How can a binder cover a patch of nonpolar helix while also satisfying the hydroxyls, acidic groups and exposed backbone around it? That is the problem posed by this site on a DUF4351 domain-containing protein from a Planctomycetaceae bacterium. The binder is a nanobody of 126 residues. All structures and binding outcomes here are computed predictions, and none has been measured.

Target sequence: MKESVTYQAILKEGREEGREEGREEGREEEARRILLALGTKRFGKPSTKVRRTVASITEPAVFEGLATRMLDVKSWADLLAQIE

Starting nanobody: EVQLLESGGGLVQAGDSLRLSCAASGRTSDIKGMGWFRQAPGKEREFVAAIRLALNIIYYADSVKGRFTISRDNAKNTVYLQMNSLKPEDTAIYYCAAILSLLGKRRDDADSYDYWGQGTQVTVSS

In silico complex, binder last:
């Protein structure tokens, strides 16, 4: 009822909102929040270093790619090594 | 250090196809993304296409979508740009570029790219 339902609702809301110049920034913020929620569920609370690394990602598609790869790795460190 | 070497440029007629290659050498395991930019005479360098290697994310500029395809050969540390349905407006020097970290980087921002090739000329006559 909590995190899983929220993830789907967040994705739907992001797709429904119209926008112009701020759309990529809003998409980035939404994608970052989702990645952190999913990774926390799978790997546990992110360290300060992990949070800083995730905060430095600016391309929304990178978050989606990392979310897909999350099934293939066992830790935050292994996940983020693919982009650092 | 990373070195990038473009090849495959030339003179073609409108409607023709051309395939550019960018071979990477040196510390190629550090490369996280690659891109193609172009610069026509009197214009600023503009984004064409990019790939994020480990995640296999591909981007295109609107002006080339459906006509250009970026791809890679992992074994050879090479990316390609297949350019179909070429137009005179595609005439430019095409540059390959590489990014060593995706952090704080954007696909279409030339300042995001750490290494650049020398460029290869593509000329499309009508």
């Amino acid at each position: 009822m909590k995190e899983s339902v929220t993830y789907q609702a967040i994705l739907k809301e992001g797709r429904e909102e119209g926008r112009e110049e701020g759309r990529e920034e809003g998409r980035e913020e939404e994608a970052r929040r989702i990645l952190l929620a999913l990774g926390t569920k799978r790997f546990g609370k992110p360290s300060t270093k992990v949070r800083r690394t995730v905060a430095s990602i600016t391309e929304p598609a990178v978050f989606e790619g990392l979310a897909t790869r999350m099934l293939d790795v066992k830790s935050w460190a292994d996940l983020l090594a693919q982009i650092e | 250090e990373v070195q990038l070497l473009e090849s495959g440029g030339g003179l073609v007629q409108a409607g023709d196809s051309l395939r550019l290659s960018c071979a990477a050498s040196g510390r190629t395991s550090d490369i996280k993304g690659m891109g193609w930019f172009r610069q026509a005479p009197g214009k600023e360098r503009e984004f064409v296409a990019a790939i994020r290697l480990a995640l296999n994310i591909i981007y295109y500029a609107d002006s080339v979508k459906g006509r250009f395809t970026i791809s890679r050969d992992n074994a050879k540390n090479t990316v390609y740009l297949q350019m179909n349905s070429l137009k005179p407006e595609d005439t430019a020097i095409y540059y390959c570029a590489a990014i060593l970290s995706l952090l704080g980087k954007r696909r279409d921002d030339a300042d995001s790219y750490d290494y650049w090739g020398q460029g290869t000329q593509v000329t499309v006559s009508s």

Numbering runs sequentially along each chain, without an antibody scheme. In the starting model, the binder's CDR2 lies across target A61, V62, G65 and L66 and reaches target E59. CDR3 follows target S56, T58, E59 and I83, while CDR1 meets target Q82 and I83. Every substitution is in the binder, and each round is compared with the parent, the best design so far.

Round 1 combines L55Y, L102V and K105R. In CDR2, L55 rests on target V62, G65 and L66. In CDR3, L102 touches target I83 and hydrogen-bonds with it backbone to backbone, while K105 has a backbone hydrogen bond to target T58. How does the combination fare?

Result: It underperforms badly in silico, and no reliable pose emerges. Tyrosine may crowd the helix, or the shorter valine may cover less of target I83, but the effects cannot be separated.

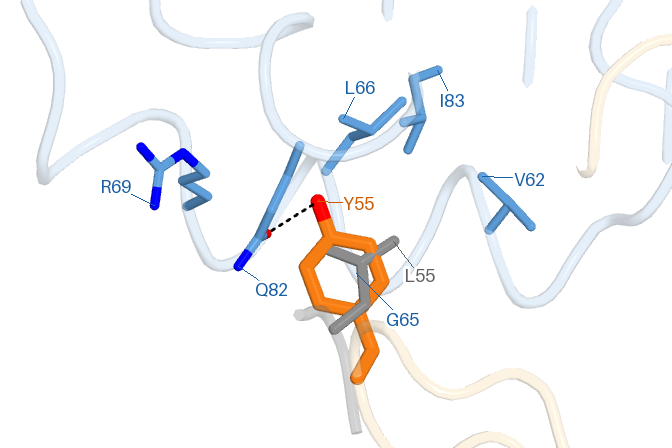
L55Y near target V62, G65 and L66, with the old side chain gray, the new one orange and target residues blue. Only one of the repeated predictions is pictured each time, with dashes for its possible hydrogen bonds; the discussion ignores those that don't recur across predictions.

Round 2 pairs L55H, on that same helical patch, with R107Y in CDR3, where arginine has a backbone hydrogen bond to target E59. What do these rings do?

Result: The variant underperforms by a wide margin in silico and cannot be placed with confidence. Polar histidine may suit the nonpolar patch poorly, though R107Y could also be responsible.

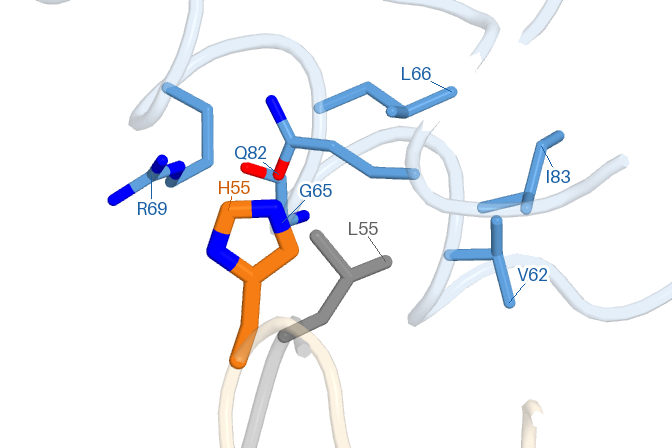
L55H laid onto the earlier design's pose, near target V62, G65 and L66.

Round 3 makes R52E, L100I and L103R. Binder R52, in CDR2, forms a salt bridge with target E59. In CDR3, L100 only grazes target E84, while L103 lies against target T53, S56 and I83. What follows from rearranging the charges?

Result: In silico it underperforms heavily, with no dependable pose. E52 would probably repel target E59, and R103 would put a charge where leucine made nonpolar contact. Either could contribute.

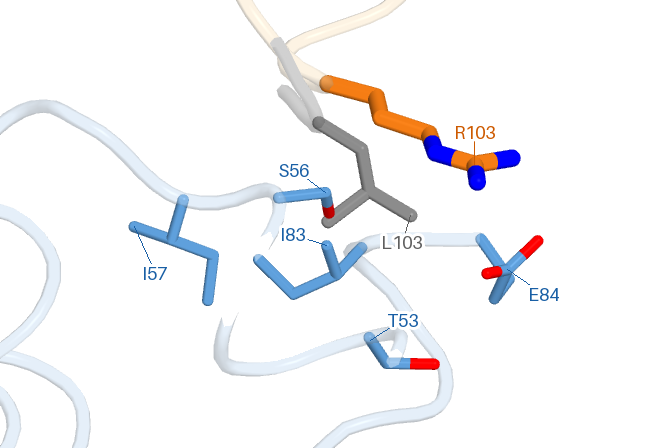
L103R near target T53, S56 and I83.

Round 4 makes I57E alone. Binder I57, in CDR2, sits against target A61 and V62. How does an acid compare?

Result: It greatly underperforms in silico, and its placement is uncertain. Alanine and valine side chains offer a carboxylate no hydrogen bonds, so stripping away its water is probably costly.

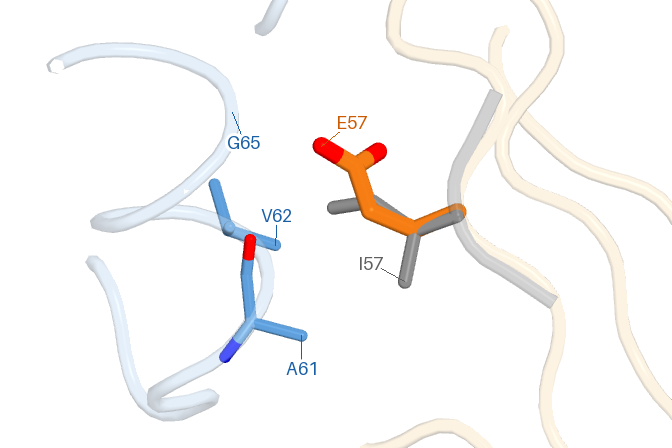
I57E near target A61, V62 and G65.

Round 5 tests K32N in CDR1, where lysine leans on target Q82 and I83. What does a shorter, neutral side chain do?

Result: This variant also underperforms sharply in silico and lacks a trustworthy pose. Lysine has a long hydrocarbon stem, and asparagine may replace that contact surface with a poorly placed polar group.

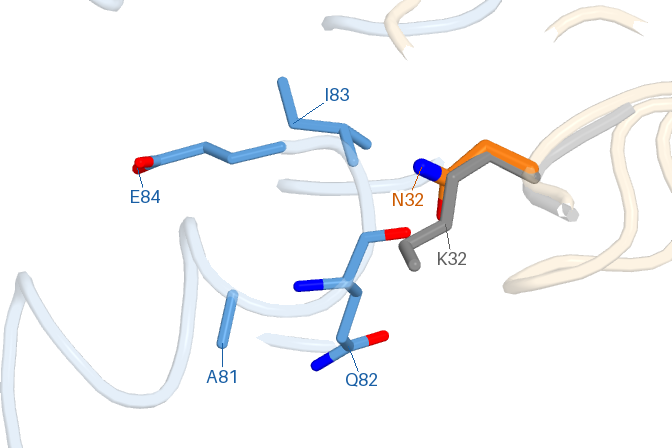
K32N laid onto the earlier design's pose, near target Q82, I83 and E84.

Round 6 joins I57M to R106H. Binder I57 contacts target A61 and V62, whereas R106, in CDR3, only brushes target T58 and E59. How do methionine and histidine compare?

Result: The pair underperforms in silico, though less drastically than I57E, and no firm pose is found. Flexible methionine may fit less snugly than branched isoleucine, but R106H clouds that reading.

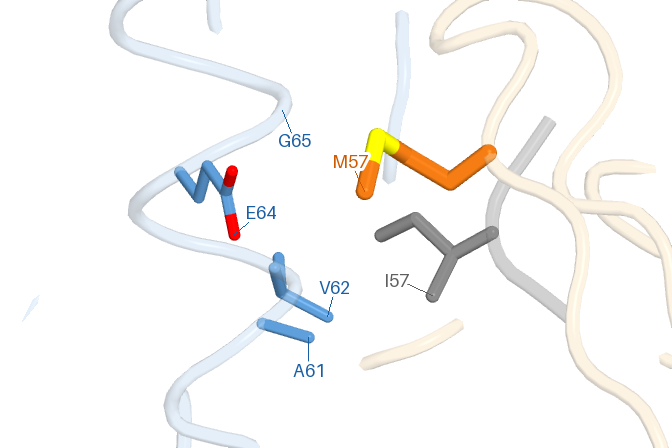
I57M near target A61, V62 and G65.

Round 7 makes L103D, replacing the leucine that meets target T53, S56 and I83. What does aspartate do there?

Result: It underperforms severely in silico, leaving the binding arrangement unresolved. Aspartate probably sacrifices nonpolar contact with target I83 while bringing negative charge close to target E84.

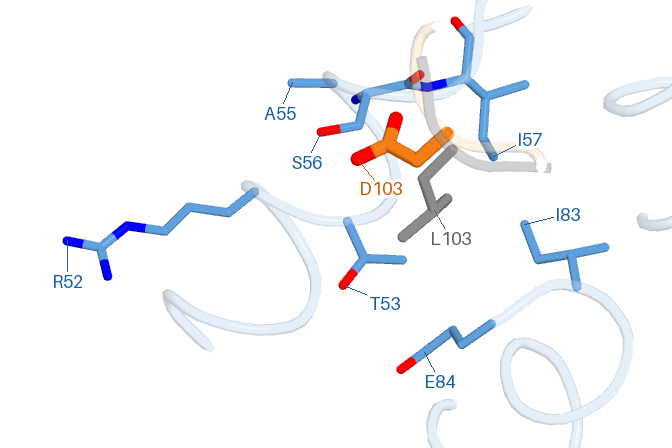
L103D laid onto the earlier design's pose, near target T53, S56, I83 and E84.

Round 8 combines G104N and R107H in CDR3. G104 hydrogen-bonds backbone to backbone with target S56, and the R107 backbone bonds to target E59. What happens when their side chains change?

Result: The variant outperforms the parent in silico and takes its place. Both backbone bonds survive, and N104 now also rests against target S56. That added contact may help, although neither substitution is tested alone.

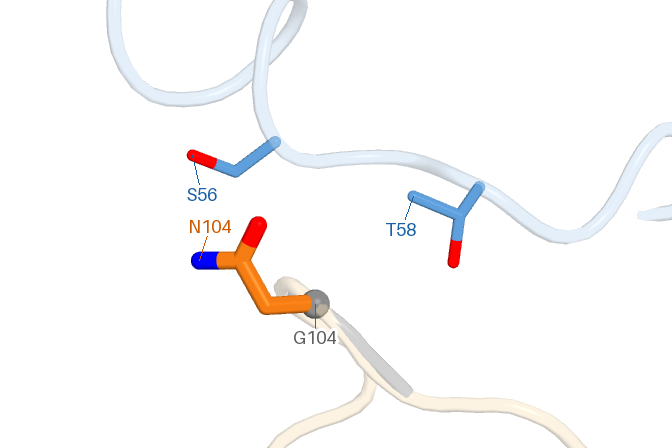
G104N near target S56 and T58.

Round 9 pairs K32A with L103Y. In the new parent, K32 touches target Q82 and I83, and L103 touches target T53, S56, I83 and E84. What comes of shrinking one and enlarging the other?

Result: In silico the pair underperforms. A32 retains only target Q82, while Y103 keeps S56, trades its packing on I83 for a backbone hydrogen bond, and loses T53 and E84. Elsewhere, binder L55 reaches target R69, L102 gains a backbone bond with target Q82, and H107 adds a hydrogen bond to target E59. These gains apparently fail to offset the lost packing.

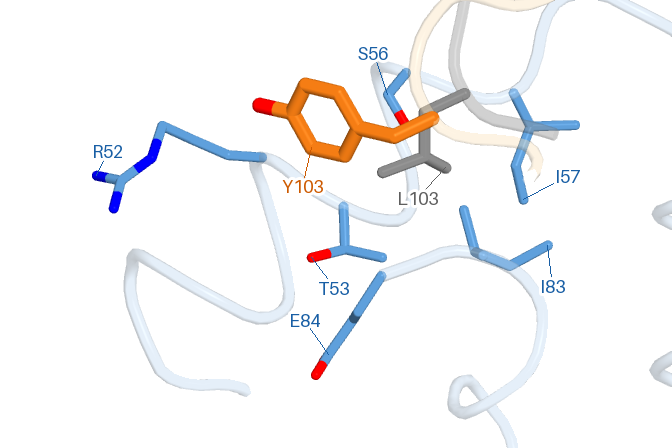
L103Y near target T53, S56, I83 and E84.

Round 10 tries I57W, at the binder position facing target A61 and V62. How does a large aromatic side chain fare?

Result: It underperforms by a long way in silico, with no credible pose. Tryptophan is probably too bulky. Together with the glutamate and methionine variants, this suggests that both shape and nonpolar character matter here.

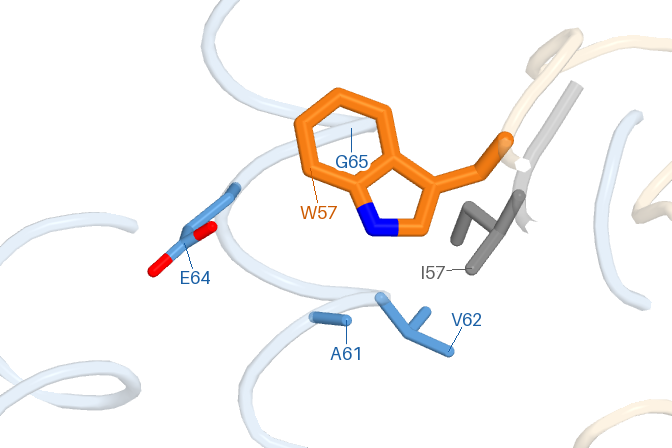
I57W near target A61, V62 and G65.

Round 11 makes Y59F, L102A and R106F. Binder Y59, in CDR2, hydrogen-bonds to target E59. L102 has its side-chain contact and backbone bond with target I83, and R106 now bonds to the backbone of target T58. What is the combined effect?

Result: The design underperforms markedly in silico, a large drop that leaves its pose in doubt. Phenylalanine side chains cannot donate those hydrogen bonds, and alanine offers target I83 less surface, but no single cause is established.

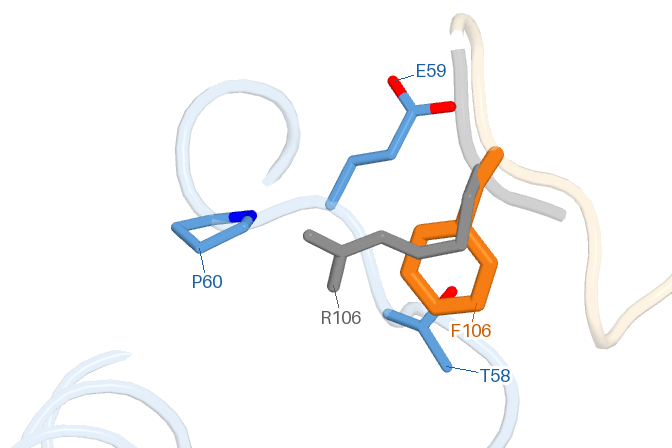
R106F laid onto the earlier design's pose, near target T58, E59 and P60.

Round 12 makes R52Y alone, at the binder arginine that forms a salt bridge with target E59. How does tyrosine compare?

Result: It outperforms in silico and becomes the parent. Y52 hydrogen-bonds to target E59 and lies against both E59 and V62. Binder H107 gains a hydrogen bond to target E59, while binder Y59 loses its own. Tyrosine probably suits this boundary because its hydroxyl serves the acid and its ring covers nonpolar surface.

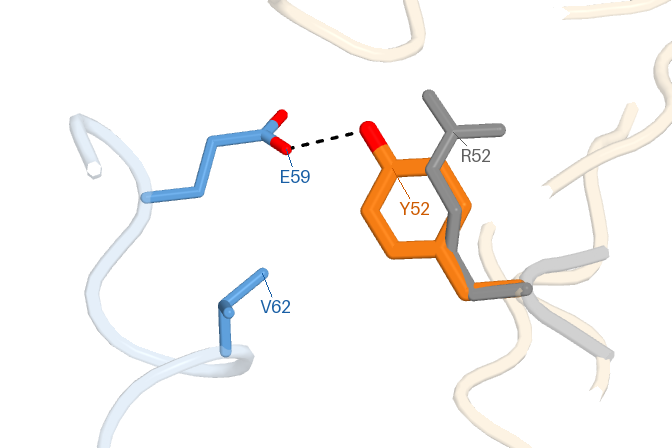
R52Y near target E59 and V62.

Round 13 tests D108Y in CDR3, where aspartate has no lasting contact with the target. What does a ring do here?

Result: The variant matches the parent in silico and is not kept. Y108 makes no persistent contact either, which probably explains the tie. Binder L55 loses touch with target L66 at no evident cost.

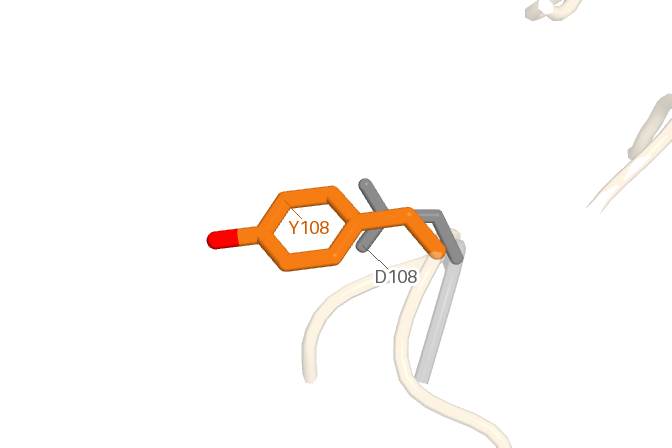
D108Y, with no target residue close enough to be drawn.

Round 14 combines I58L and R106K. Binder I58, in CDR2, has no stable target contact, and R106 only skims target T58 and E59. Do these conservative substitutions matter?

Result: In silico performance is about unchanged, so the parent stays. L58 remains out of contact, K106 is just as peripheral as arginine, and binder L55 again loses target L66. Both positions appear tolerant of similar chemistry.

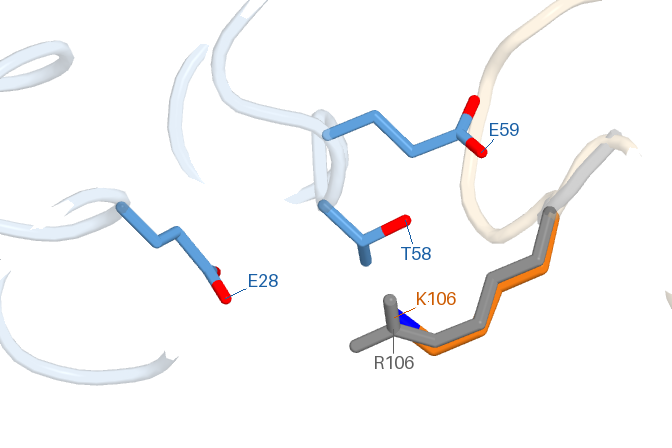
R106K near target E28, T58 and E59.

Round 15 pairs R106K, at the fringe of target T58 and E59, with D114N, at a CDR3 position without regular target contact. What does removing this negative charge do?

Result: The pair ties with the parent in silico and is set aside. K106 still makes only glancing contact and N114 makes no steady one, so the interface probably changes little.

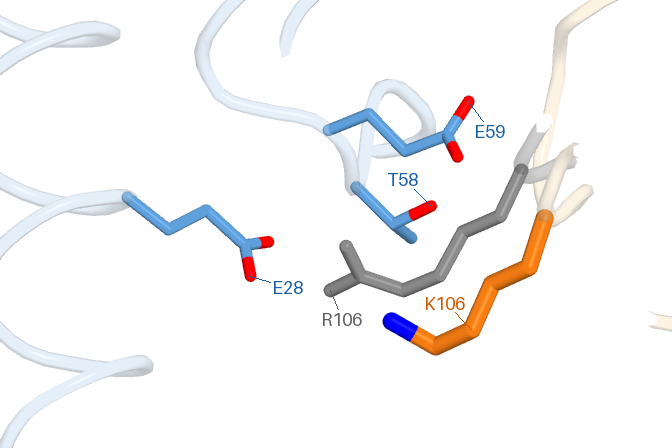
R106K near target E28, T58 and E59.

Round 16 makes I58L, K105R and R106K. Binder I58 is off the interface, the K105 backbone bonds to target T58, and R106 grazes target T58 and E59. What comes of exchanging the basic residues?

Result: There is no clear change in silico, and the parent stands. R105 keeps the backbone bond, L58 and K106 behave as before, and binder L55 loses target L66. The tolerance of K105R here hints that the leucine substitutions caused the drop in round 1.

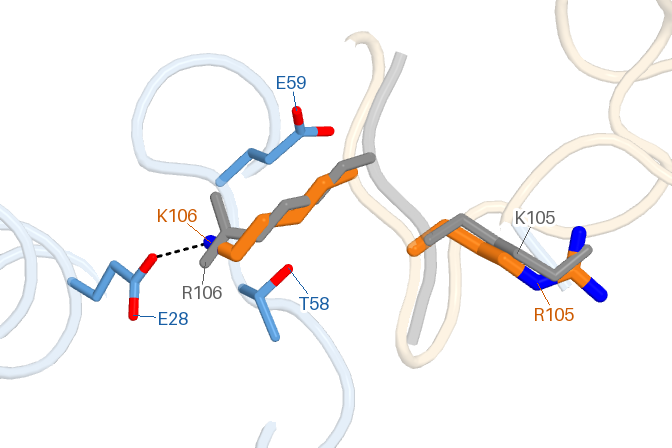
K105R and R106K near target E28, T58 and E59.

Round 17 combines M34V in CDR1 with D114N. Neither original residue holds a contact with the target. Can they act indirectly?

Result: The variant performs on a par with the parent in silico and is not adopted. Neither new residue engages the target. Binder N104 gains a hydrogen bond to target S56, apparently with little effect.

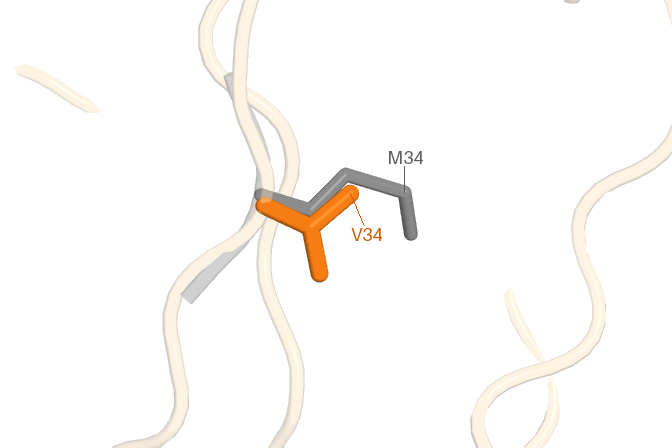
M34V, with no target residue close enough to be drawn.

Round 18 isolates R106K, where arginine lightly brushes target T58 and E59. What does lysine do alone?

Result: It comes out level in silico, leaving the parent in place. K106 stays marginal, and binder L103 loses contact with target E84. The two basic side chains seem interchangeable in this setting.

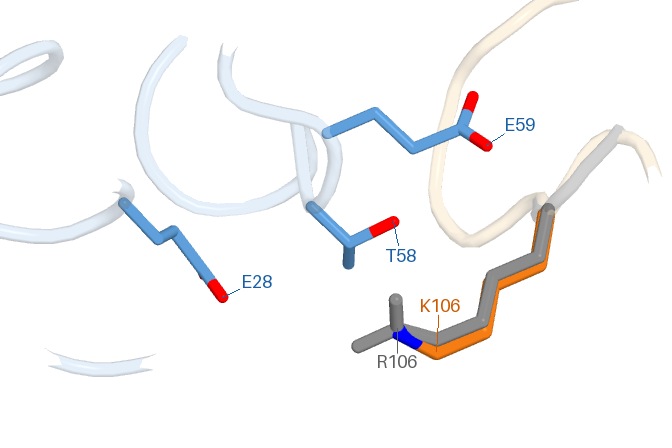
R106K near target E28, T58 and E59.

Round 19 combines I99R, R106K and D114N, all in CDR3. I99 and D114 have no sustained target contact, and R106 skirts target T58 and E59. How does this set fare?

Result: It outperforms the parent in silico and replaces it. R99 and N114 make no steady contact, but K106 settles against target E59, binder K32 reaches target E84, and L103 reaches target I57. Binder L55 loses target L66, N104 no longer rests against target S56, and K105 loses its backbone bond to target T58. Since the other two substitutions tied in round 15, I99R appears to make the difference in this combination. Its contacts do not explain why, though it might reshape the loop or complement the target's acidic residues from a distance.

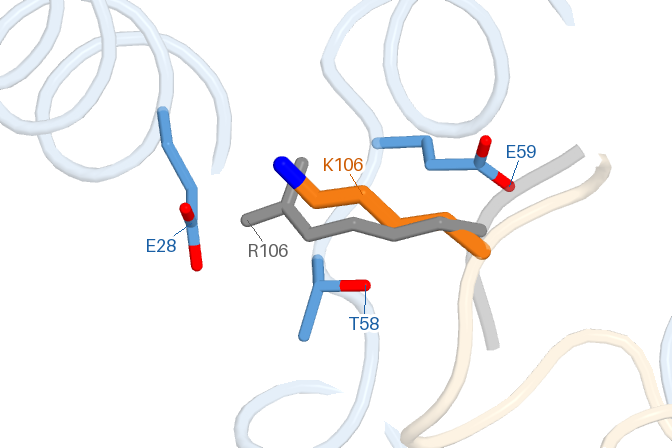
R106K near target E28, T58 and E59.

The round 19 design is the best overall and far outperforms the starting nanobody in silico, with a confidently predicted interface. It carries R52Y, I99R, G104N, R106K, R107H and D114N.

Final nanobody: EVQLLESGGGLVQAGDSLRLSCAASGRTSDIKGMGWFRQAPGKEREFVAAIYLALNIIYYADSVKGRFTISRDNAKNTVYLQMNSLKPEDTAIYYCAARLSLLNKKHDDADSYNYWGQGTQVTVSS

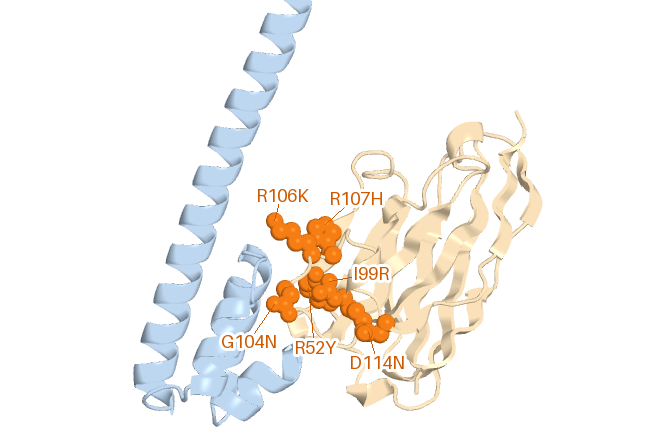
The whole final complex, with the target pale blue, the binder pale orange and side chains that differ from the start shown as orange spheres.

What, then, does this target want? The predictions favor medium-sized aliphatic side chains on its nonpolar surfaces: binder I57 against target A61 and V62, L55 against target V62, G65 and I83, and L102 and L103 around target I83. The evidence is clearest for binder I57 and L103, since L55 and L102 change only alongside other residues. Binder K32 is favored for its long reach across target Q82, I83 and E84.

Along the polar edge, the predictions favor hydrogen-bond partners for target E59, supplied by binder Y52 and H107, and a salt bridge is not required. They also retain the backbone bonds from binder L102 to target I83 and from N104 to target S56. Most substitutions away from the interface make little predicted difference, with I99R the apparent exception. The computed results argue against acids at binder positions 57 and 103, and probably 52, against tryptophan at 57, and against asparagine at 32.